# Fitting an antibody to a TraR/DksA family regulator

The binder covers a highly charged patch on its target, a TraR/DksA family transcriptional regulator. There, a loop carrying a valine, cysteines and a run of glutamates lies between helices that present arginines.

Target sequence: MNSDRLETIRATLLLRQQELQEQARAGAEDEKPVELDQQRVGRLSRMDAMQAQAMSSEIGRRREVELARIGSALGRIDSGDYGYCVRCEEEIGEKRLEIDPAAPLCVDCAQRSENRGR

Starting antibody Fv: VH: EVQLVESGGGLVKPGGSLRLSCAASGFTIIASSMHWVRQTPEKRLEWVATIRRFGGSTYFPDSVKGRFTISRDNAKNSLYLQMNSLRAEDTAVYYCARTVRNKNSGITIPMDVWGQGTTVTVSS VL: DIVMTQTPLSLSVTPGQPASISCKSSQRLLSSNGNNRLNWYLQKPGQSPQLLIYYASNRFSGVPDRFSGSGSGTDFTLKISRVEAEDVGVYYCMQNLDGLRTFGGGTKVEIK

This is the structural model for those sequences.
């Protein structure tokens, strides 16, 4: 993979990382306990607030997973190992990287990981 | 000239632990994926661990997952296998091996260099 | 896991004669990049394994041209066109398709 393409991919990953980090700051404010709001409302509204907090916590968890994937991909660009499967070391298909530039695994290794429940 | 030399093998009781070392020379270990492969007394070869070049992602078969840990020390150009909760079926000659990518073709050349092996015996 | 089956288990060969070793996999070893992820190793008596053939048919550096690999998908063959005394040992196939590497059971080659 040539250096111009790598720099384009790096810029894409960095922008995505920055967007997610900004969302994490805003999301942390939204993930604060909702007990203050529960004092205004009855039992059913308290259950809705608890469900909304669980959804916010799941969104935060998914964001942290994506941030880790992006950080690892940026590290592979820096080390010169980007575009190769971290498990079998084969080239990752260009179509797969176009769809998901943070992908760590080739199609074959990703399929095995899914089949084992990972 | 590329060379791998294992050490740290010995006799250990079931449930015990052992740490194997692999010293590399003639190449820089950080730029290679490194593996541990064992050969049972029945002469079967079994892959047991991989540590990925650079980033250090690790992989294991189910037979040793959770019991074995692979690591490297890039400053000492050395690879390690920490084996815990050892069982009789872990008795084997343990080899370290490297995998390189052909720079011109981009094709991976799997386990192109192996060490001499170190013997681990797990017995009462 | 991908199961690798080698035949024969042992082979006794007159010096100078050809030898052929079969390796069959329980799954196709053709990767999405078009590579047959099947490799051959020789372990000579008292030595560690050494690479002979990678990706089904590529001879590793320094391996004599009497060794050749062929096959695709699930059926692979290692051929020695003229067996020499130094070719004695155990031959193993290995697949590395999806990061979980598995070896065949080995084929012992002896000189008659």
């Amino acid at each position: 993979m040539n250096s111009d393409r790598l720099e384009t991919i790096r810029a894409t990953l960095l922008l995505r990382q920055q967007e997610l980090q900004e969302q994490a700051r805003a999301g942390a404010e939204d993930e604060k306990p909702v007990e203050l709001d529960q004092q205004r409302v009855g039992r059913l509204s308290r259950m809705d607030a608890m469900q909304a907090q669980a959804m916010s916590s799941e969104i935060g968890r998914r964001r942290e997973v994506e941030l880790a994937r992006i950080g690892s991909a940026l590290g592979r660009i820096d080390s010169g190992d980007y575009g190769y499967c971290v498990r079998c070391e084969e080239e990752i298909g260009e179509k797969r990287l176009e769809i998901d530039p943070a992908a760590p695994l080739c199609v074959d290794c990703a399929q095995r990981s899914e089949n084992r429940g990972r | 000239e590329v060379q791998l030399v294992e050490s740290g093998g010995g006799l250990v009781k079931p449930g015990g632990s052992l740490r194997l070392s692999c010293a590399a020379s003639g190449f820089t270990i950080i730029a290679s994926s490194m593996h541990w492969v064992r050969q049972t007394p029945e002469k079967r070869l079994e892959w047991v661990a991989t540590i990925r070049r650079f980033g250090g992602s690790t992989y294991f078969p189910d037979s040793v997952k959770g019991r074995f840990t692979i690591s490297r020390d890039n400053a000492k150009n050395s690879l390690y296998l920490q084996m815990n909760s050892l069982r009789a079926e872990d008795t084997a000659v343990y080899y370290c091996a490297r995998t390189v990518r052909n720079k011109n073709s981009g094709i991976t050349i799997p386990m192109d260099v192996w060490g001499q092996g170190t013997t681990v015996t797990v017995s009462s | 896991d991908i199961v690798m089956t080698q035949t024969p288990l042992s082979l006794s060969v007159t010096p100078g004669q050809p030898a052929s070793i079969s390796c069959k996999s329980s799954q196709r070893l053709l990767s999405s990049n078009g590579n047959n992820r099947l490799n051959w190793y020789l372990q000579k008596p008292g030595q560690s394994p050494q690479l002979l053939i990678y990706y089904a048919s590529n001879r590793f550096s320094g391996v004599p041209d009497r060794f050749s690999g062929s096959g695709s998908g699930t059926d692979f063959t290692l051929k020695i066109s003229r067996v020499e005394a130094e070719d004695v040992g155990v031959y193993y196939c290995m697949q590395n398709l999806d990061g979980l590497r598995t070896f065949g059971g080995g084929t012992k080659v002896e000189i008659k």

All structures and outcomes here come from computational prediction, and none has been measured in an experiment. Binder residues are marked heavy or light, and all others belong to the target. Numbering runs sequentially along each chain. Each step is compared with the parent sequence, the best design up to that point.

## 1. Heavy Ser57 to Tyr

Is binding up, down or flat after changing heavy Ser57 to Tyr?

Prediction: Up.

The serine, in CDR-H2, has no stable contact with the target. Tyrosine rests against Val86 and hydrogen-bonds to Ser72 and Arg76. Its ring probably helps by covering nonpolar surface while carrying a hydroxyl out to the helix. The replacement is kept.

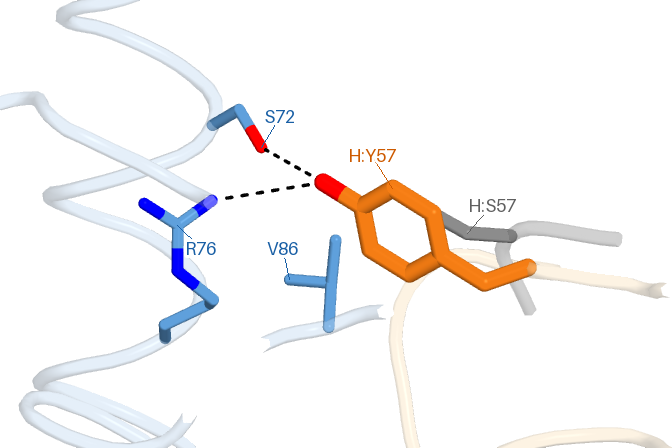
Heavy Ser57 to Tyr, with the old side chain in gray, the new in orange, and target Ser72, Arg76 and Val86 in blue. The close-ups each come from a single predicted structure, whose polar contacts are dashed; some don't hold up in repeat predictions, and the text doesn't count them.

## 2. Heavy Arg52 to Val

What happens to binding in the heavy Arg52 to Val variant?

Prediction: It likely stays put.

This CDR-H2 arginine hydrogen-bonds to the backbone of Cys85 and Val86, lies against Val86 and Glu89, and forms a salt bridge with Glu89. Valine retains only the Val86 packing, suggesting that the polar contacts bring little net benefit. The parent sequence stands.

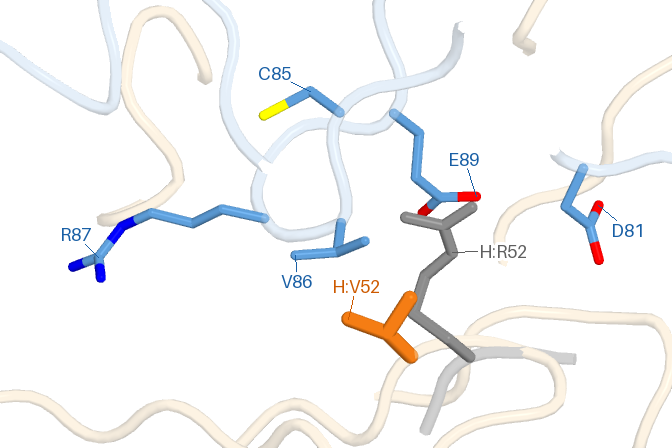
Heavy Arg52 to Val, with target Cys85, Val86 and Glu89.

## 3. Heavy 33 and 59, light 33 and 98

If heavy Ser33 to Thr, heavy Tyr59 to Lys, light Asn33 to Asp and light Asp98 to Thr were the only differences from the parent sequence, would binding remain the same?

Prediction: No, it would decrease sharply.

In the parent sequence, heavy Ser33 hydrogen-bonds to Glu89, heavy Tyr59 covers Val86 and Arg87, light Asn33 hydrogen-bonds to Glu90 and the Glu91 backbone, and light Asp98 pairs with Arg112. The variant cannot be placed reliably, so its contacts are unknown. An aspartate near Glu90 could be repelled, but no single replacement can be blamed. All are discarded.

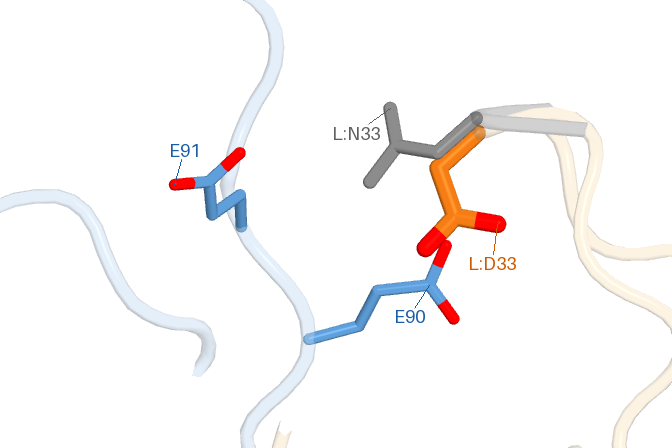
Light Asn33 to Asp near target Glu90 and Glu91, with the variant overlaid on the earlier design's pose.

## 4. Heavy Arg52 to Ala

If the binder carried heavy Arg52 to Ala, would its binding get stronger?

Prediction: No, it would stay about the same.

Alanine touches Val86 but gives up arginine's polar contacts. Elsewhere, heavy Tyr57, heavy Tyr59 and light Gln27 lose hydrogen bonds, while light Leu100 meets Arg112 and light Arg101 bonds to the Arg87 backbone. These shifts may offset one another. The replacement is not kept.

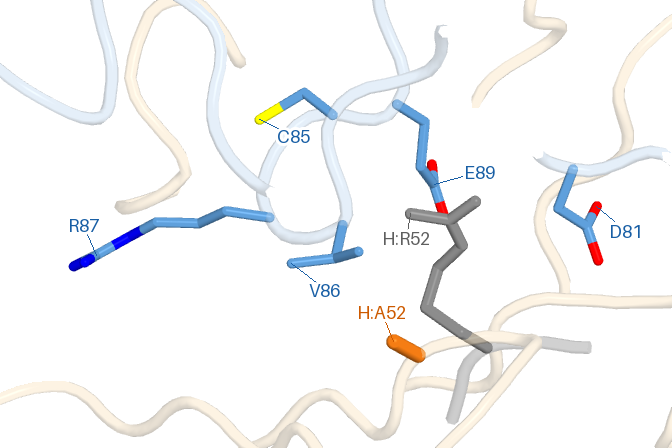
Heavy Arg52 to Ala, with target Cys85, Val86 and Glu89.

## 5. Heavy 33 and 59, light 37 and 101

Is binding up, down or flat after heavy Ser33 to Tyr, heavy Tyr59 to His, light Arg37 to Gln and light Arg101 to Leu?

Prediction: Down, by a wide margin.

Beforehand, light Arg37 in CDR-L1 pairs with Glu90 and bonds to the Cys88 backbone, while light Arg101 in CDR-L3 only grazes Arg87 and Glu89. The heavy residues hold the same target loop. No trustworthy complex emerges for the variant. Lost positive charge or crowding at heavy 33 might contribute, but the effects cannot be separated. The parent sequence stands.

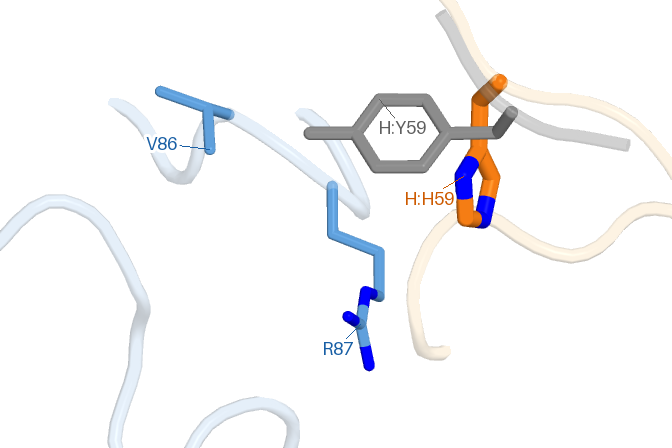
Heavy Tyr59 to His, with target Val86 and Arg87.

## 6. Heavy Arg52 to Met

What happens to binding in the heavy Arg52 to Met variant?

Prediction: It likely goes up.

Methionine lies along Val86 and Glu89 as arginine does, without the salt bridge or backbone bonds. Heavy Phe54 loses its packing with Ser79, and light Asn33 its packing with Glu90. A long, neutral side chain may fill the space without the cost of burying a charge, though the contacts alone do not explain the gain. This variant becomes the parent sequence.

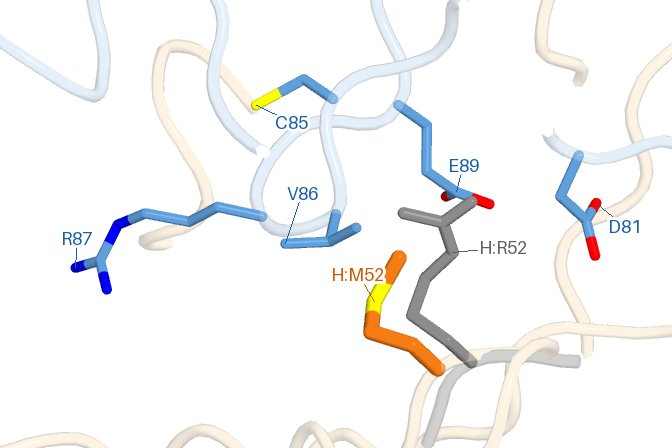
Heavy Arg52 to Met, with target Val86, Arg87 and Glu89.

## 7. Heavy Lys103 to Glu

If heavy Lys103 to Glu were the only difference from the parent sequence, would binding remain the same?

Prediction: Yes, roughly the same.

Neither residue at this CDR-H3 position holds on to the target, which may be why reversing the charge is tolerated. Light Arg101 gains a salt bridge with Glu89, to no clear benefit. Lysine stays.

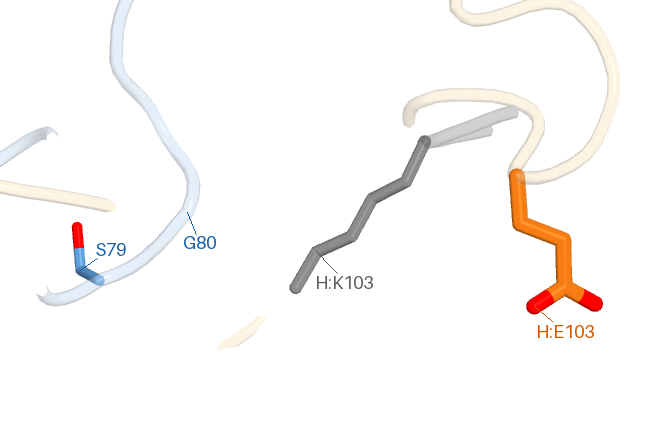
Heavy Lys103 to Glu, with target Ser79 and Gly80.

## 8. Heavy 53, light 31, 58 and 99

If the binder carried heavy Arg53 to Pro, light Ser31 to Lys, light Asn58 to Glu and light Gly99 to Glu, would its binding get stronger?

Prediction: Yes, it would get stronger.

In CDR-L3, light Glu99 lies against Arg87 and forms a salt bridge with Arg116, where glycine hardly reaches the target. In CDR-L1, light Lys31 trades serine's hydrogen bond to Glu90 for packing against Glu90 and Asp108. Heavy Pro53 still touches Asp81 but lacks arginine's salt bridge, and light 58 has no lasting contact either way.

The new charges at light 31 and 99 complement their surroundings, a plausible source of the gain, but the credit belongs to the group. All four are carried forward.

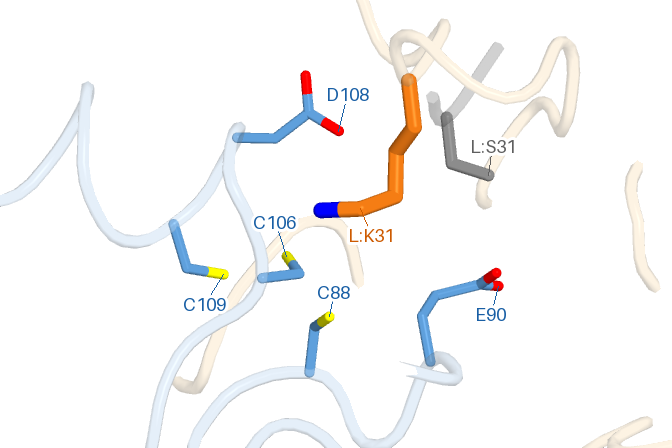
Light Ser31 to Lys, with target Cys88, Glu90 and Asp108.

## 9. Heavy 33, 53 and 54, light 99

Is binding up, down or flat after heavy Ser33 to Ala, heavy Pro53 to Asp, heavy Phe54 to Tyr and light Glu99 to Gly?

Prediction: Down, steeply.

Heavy Ala33 loses the hydrogen bond to Glu89, and heavy Asp53 sets a negative charge beside Asp81. The ring at heavy 54 shifts from Gly75, Arg76 and Ser79 to Ser79 and Asp81. Light Gly99 gives up the Arg116 salt bridge. Repulsion and lost polar contacts probably combine, in unknown shares. None of the replacements is kept.

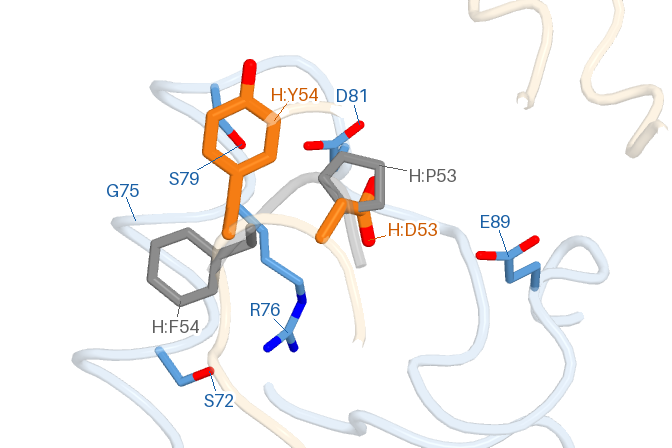
Heavy Phe54 to Tyr and heavy Pro53 to Asp, with target Gly75, Arg76, Ser79 and Asp81.

## 10. Light Arg101 to Ala

What happens to binding in the light Arg101 to Ala variant?

Prediction: It likely changes little.

Alanine drops the salt bridge with Glu89 and finds no stable contact, while heavy Phe54 gains packing against Asp81. Glu89 has other partners in the heavy chain, which may make this bridge dispensable. The parent sequence stands.

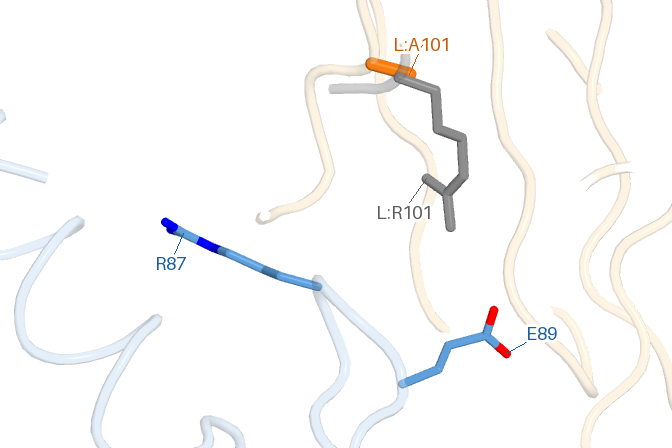
Light Arg101 to Ala, with target Arg87 and Glu89.

## 11. Heavy 54, light 35, 37 and 98

If heavy Phe54 to Ile, light Asn35 to Asp, light Arg37 to Thr and light Asp98 to Phe were the only differences, would binding remain the same?

Prediction: No, it would decrease greatly.

Glu90 loses its salt bridge with light Arg37 and faces a like charge where light Asn35 offered a hydrogen bond. Light Phe98 rests on Asp108, Cys109 and Arg112, but lacks aspartate's salt bridges with Arg112 and Arg116. Heavy Ile54 reaches only Ser79. Poorer charge matching is a likely cause, though no replacement is tested alone. The variant is discarded.

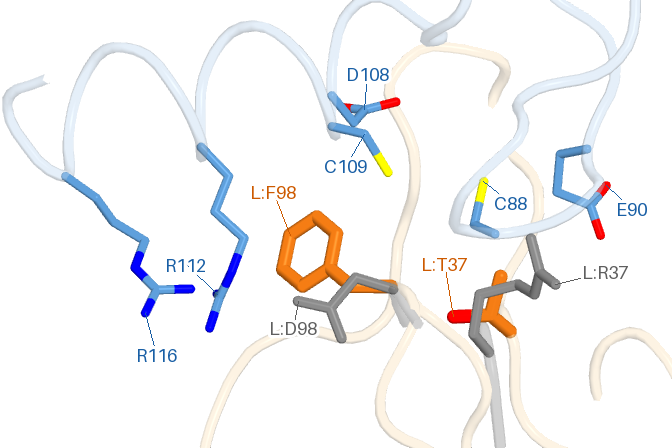
Light Asp98 to Phe and light Arg37 to Thr, with target Glu90, Asp108, Arg112 and Arg116.

## 12. Heavy Pro53 to Arg

If the binder carried heavy Pro53 to Arg, would its binding get stronger?

Prediction: No, it would stay about level.

Arginine restores the salt bridge with Asp81, but heavy Tyr59 loses its Val86 packing and heavy Thr108 lets go of Glu89. This reversal suggests that proline is not the main source of the gain in step 8. Proline remains in the parent sequence.

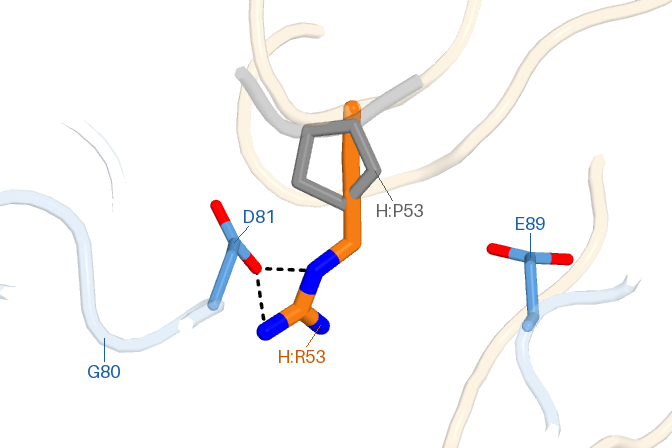
Heavy Pro53 to Arg, with target Gly80, Asp81 and Glu89.

## 13. Heavy 33 and 52, light 98 and 101

Is binding up, down or flat after heavy Ser33 to Asn, heavy Met52 to His, light Asp98 to Arg and light Arg101 to His?

Prediction: Far down.

In the parent sequence, heavy Ser33, heavy Met52 and light Arg101 all meet Glu89, while light Asp98 pairs with Arg112 and Arg116. An arginine at light 98 could repel those target arginines, but the variant's placement is too uncertain to identify a cause. It is set aside.

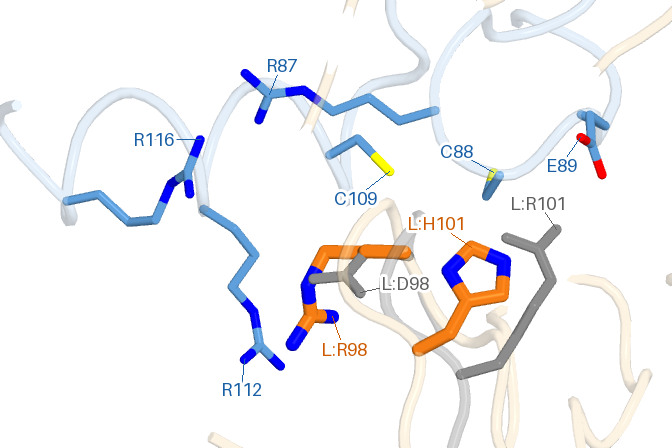
Light Asp98 to Arg and light Arg101 to His, with target Arg87, Glu89, Arg112 and Arg116.

## 14. Heavy Met52 to Gly

What happens to binding in the heavy Met52 to Gly variant?

Prediction: It likely stays put.

Methionine now lies against Arg87 and Glu89, and glycine keeps neither contact. Heavy Tyr57 swaps its hydrogen bond to Ser72 for one to Glu89, and light Lys31 pairs with Glu90. Such rearrangement may compensate, so methionine's earlier advantage may depend on its surroundings. The parent sequence keeps methionine.

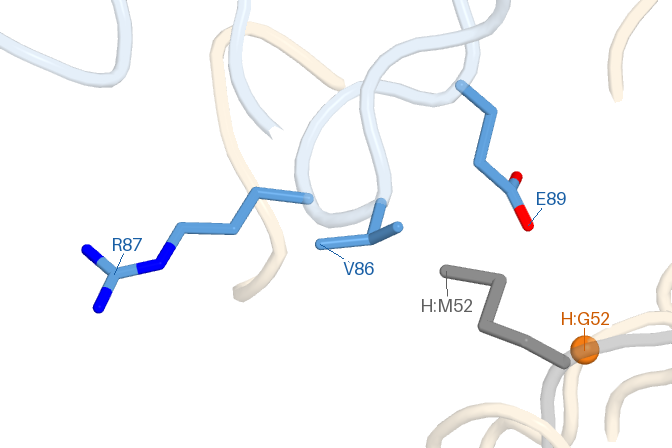
Heavy Met52 to Gly, with target Val86, Arg87 and Glu89.

## 15. Heavy Tyr59 to Met

If heavy Tyr59 to Met were the only difference from the parent sequence, would binding remain the same?

Prediction: No, it would decrease sharply.

This CDR-H2 tyrosine covers Val86 and Arg87 and hydrogen-bonds to the Val86 backbone. Methionine keeps only the Arg87 contact. Losses spread to the bond from heavy Tyr57 to Ser72, and to the packing of heavy Pro53 against Asp81 and light Lys31 against Glu90. The rigid ring and its hydroxyl appear to steady the wider interface. Tyrosine stays.

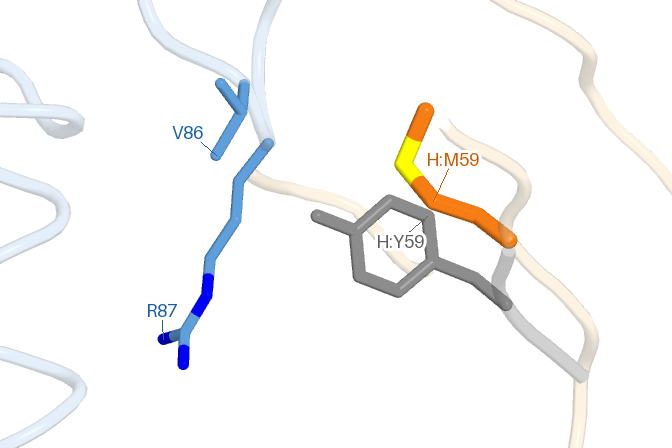
Heavy Tyr59 to Met, with target Val86 and Arg87.

## 16. Heavy Asn102 to Tyr

If the binder carried heavy Asn102 to Tyr, would its binding get stronger?

Prediction: No, it would stay about the same.

Neither side chain at this CDR-H3 position settles against the target, although the neighboring heavy Lys103 gains a backbone hydrogen bond to Tyr84. A ring with no surface to cover seems to add little. The replacement is not kept.

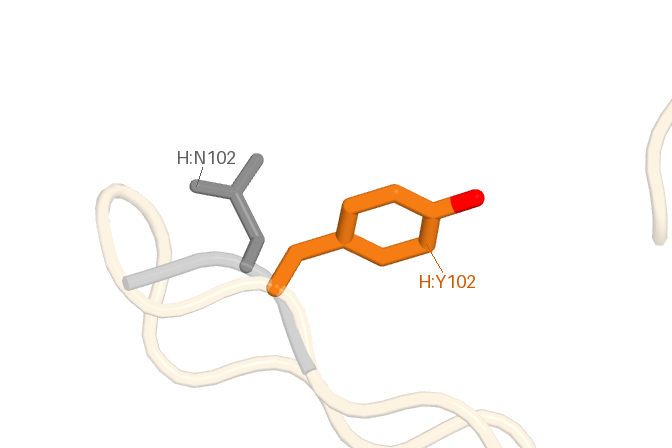
Heavy Asn102 to Tyr, with no target residue near enough to be drawn.

## 17. Heavy Gly106 to Arg

Is binding up, down or flat after changing heavy Gly106 to Arg?

Prediction: Flat.

This CDR-H3 glycine only brushes Tyr84 and Glu91. Arginine lies against Glu91 and forms a salt bridge with it. The cost of shedding water and ordering a flexible side chain may cancel that attraction. The parent sequence stands.

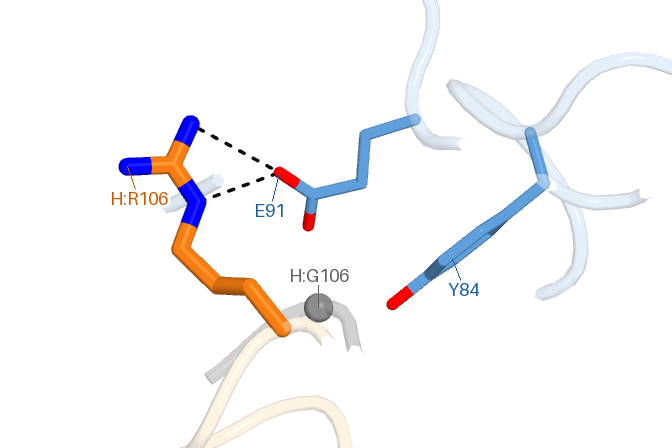
Heavy Gly106 to Arg, with target Tyr84 and Glu91.

## The resulting design

The best design comes from step 8 and is predicted to bind far better than the start, with moderate confidence in its modelled interface. It carries heavy Arg52 to Met, heavy Arg53 to Pro, heavy Ser57 to Tyr, light Ser31 to Lys, light Asn58 to Glu and light Gly99 to Glu.

Final sequence: VH: EVQLVESGGGLVKPGGSLRLSCAASGFTIIASSMHWVRQTPEKRLEWVATIMPFGGYTYFPDSVKGRFTISRDNAKNSLYLQMNSLRAEDTAVYYCARTVRNKNSGITIPMDVWGQGTTVTVSS VL: DIVMTQTPLSLSVTPGQPASISCKSSQRLLKSNGNNRLNWYLQKPGQSPQLLIYYASERFSGVPDRFSGSGSGTDFTLKISRVEAEDVGVYYCMQNLDELRTFGGGTKVEIK

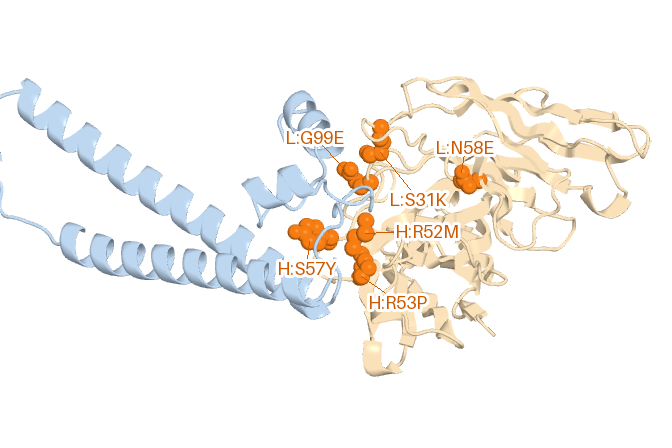
The whole final complex, with the target in pale blue, the binder in pale orange and side chains that differ from the start as orange spheres.

## What this target wants from a binder

The predictions most clearly favor tyrosines at heavy 57 and 59, each supported by a single replacement. Both combine ring packing around Val86 with hydrogen bonding.

They also favor matched charges and polar partners, though this evidence comes from grouped replacements. Acidic residues at light 98 and 99 face Arg112 and Arg116. Light Lys31, light Arg37 and neutral asparagines at light 33 and 35 surround Glu90, while the small heavy Ser33 offers a hydroxyl to Glu89.

Other positions leave more freedom. Methionine is favored over arginine at heavy 52, yet small residues are tolerated there. Heavy 53 accepts proline or arginine, light 101 accepts alanine, and the replacements at heavy 102, 103 and 106 change little, even when they add a salt bridge.

The predictions argue against giving up heavy Tyr59, and against combinations that disturb heavy Ser33, strip the charge from light Arg37 or light Asp98, or place an acidic side chain beside target Asp81 or Glu90.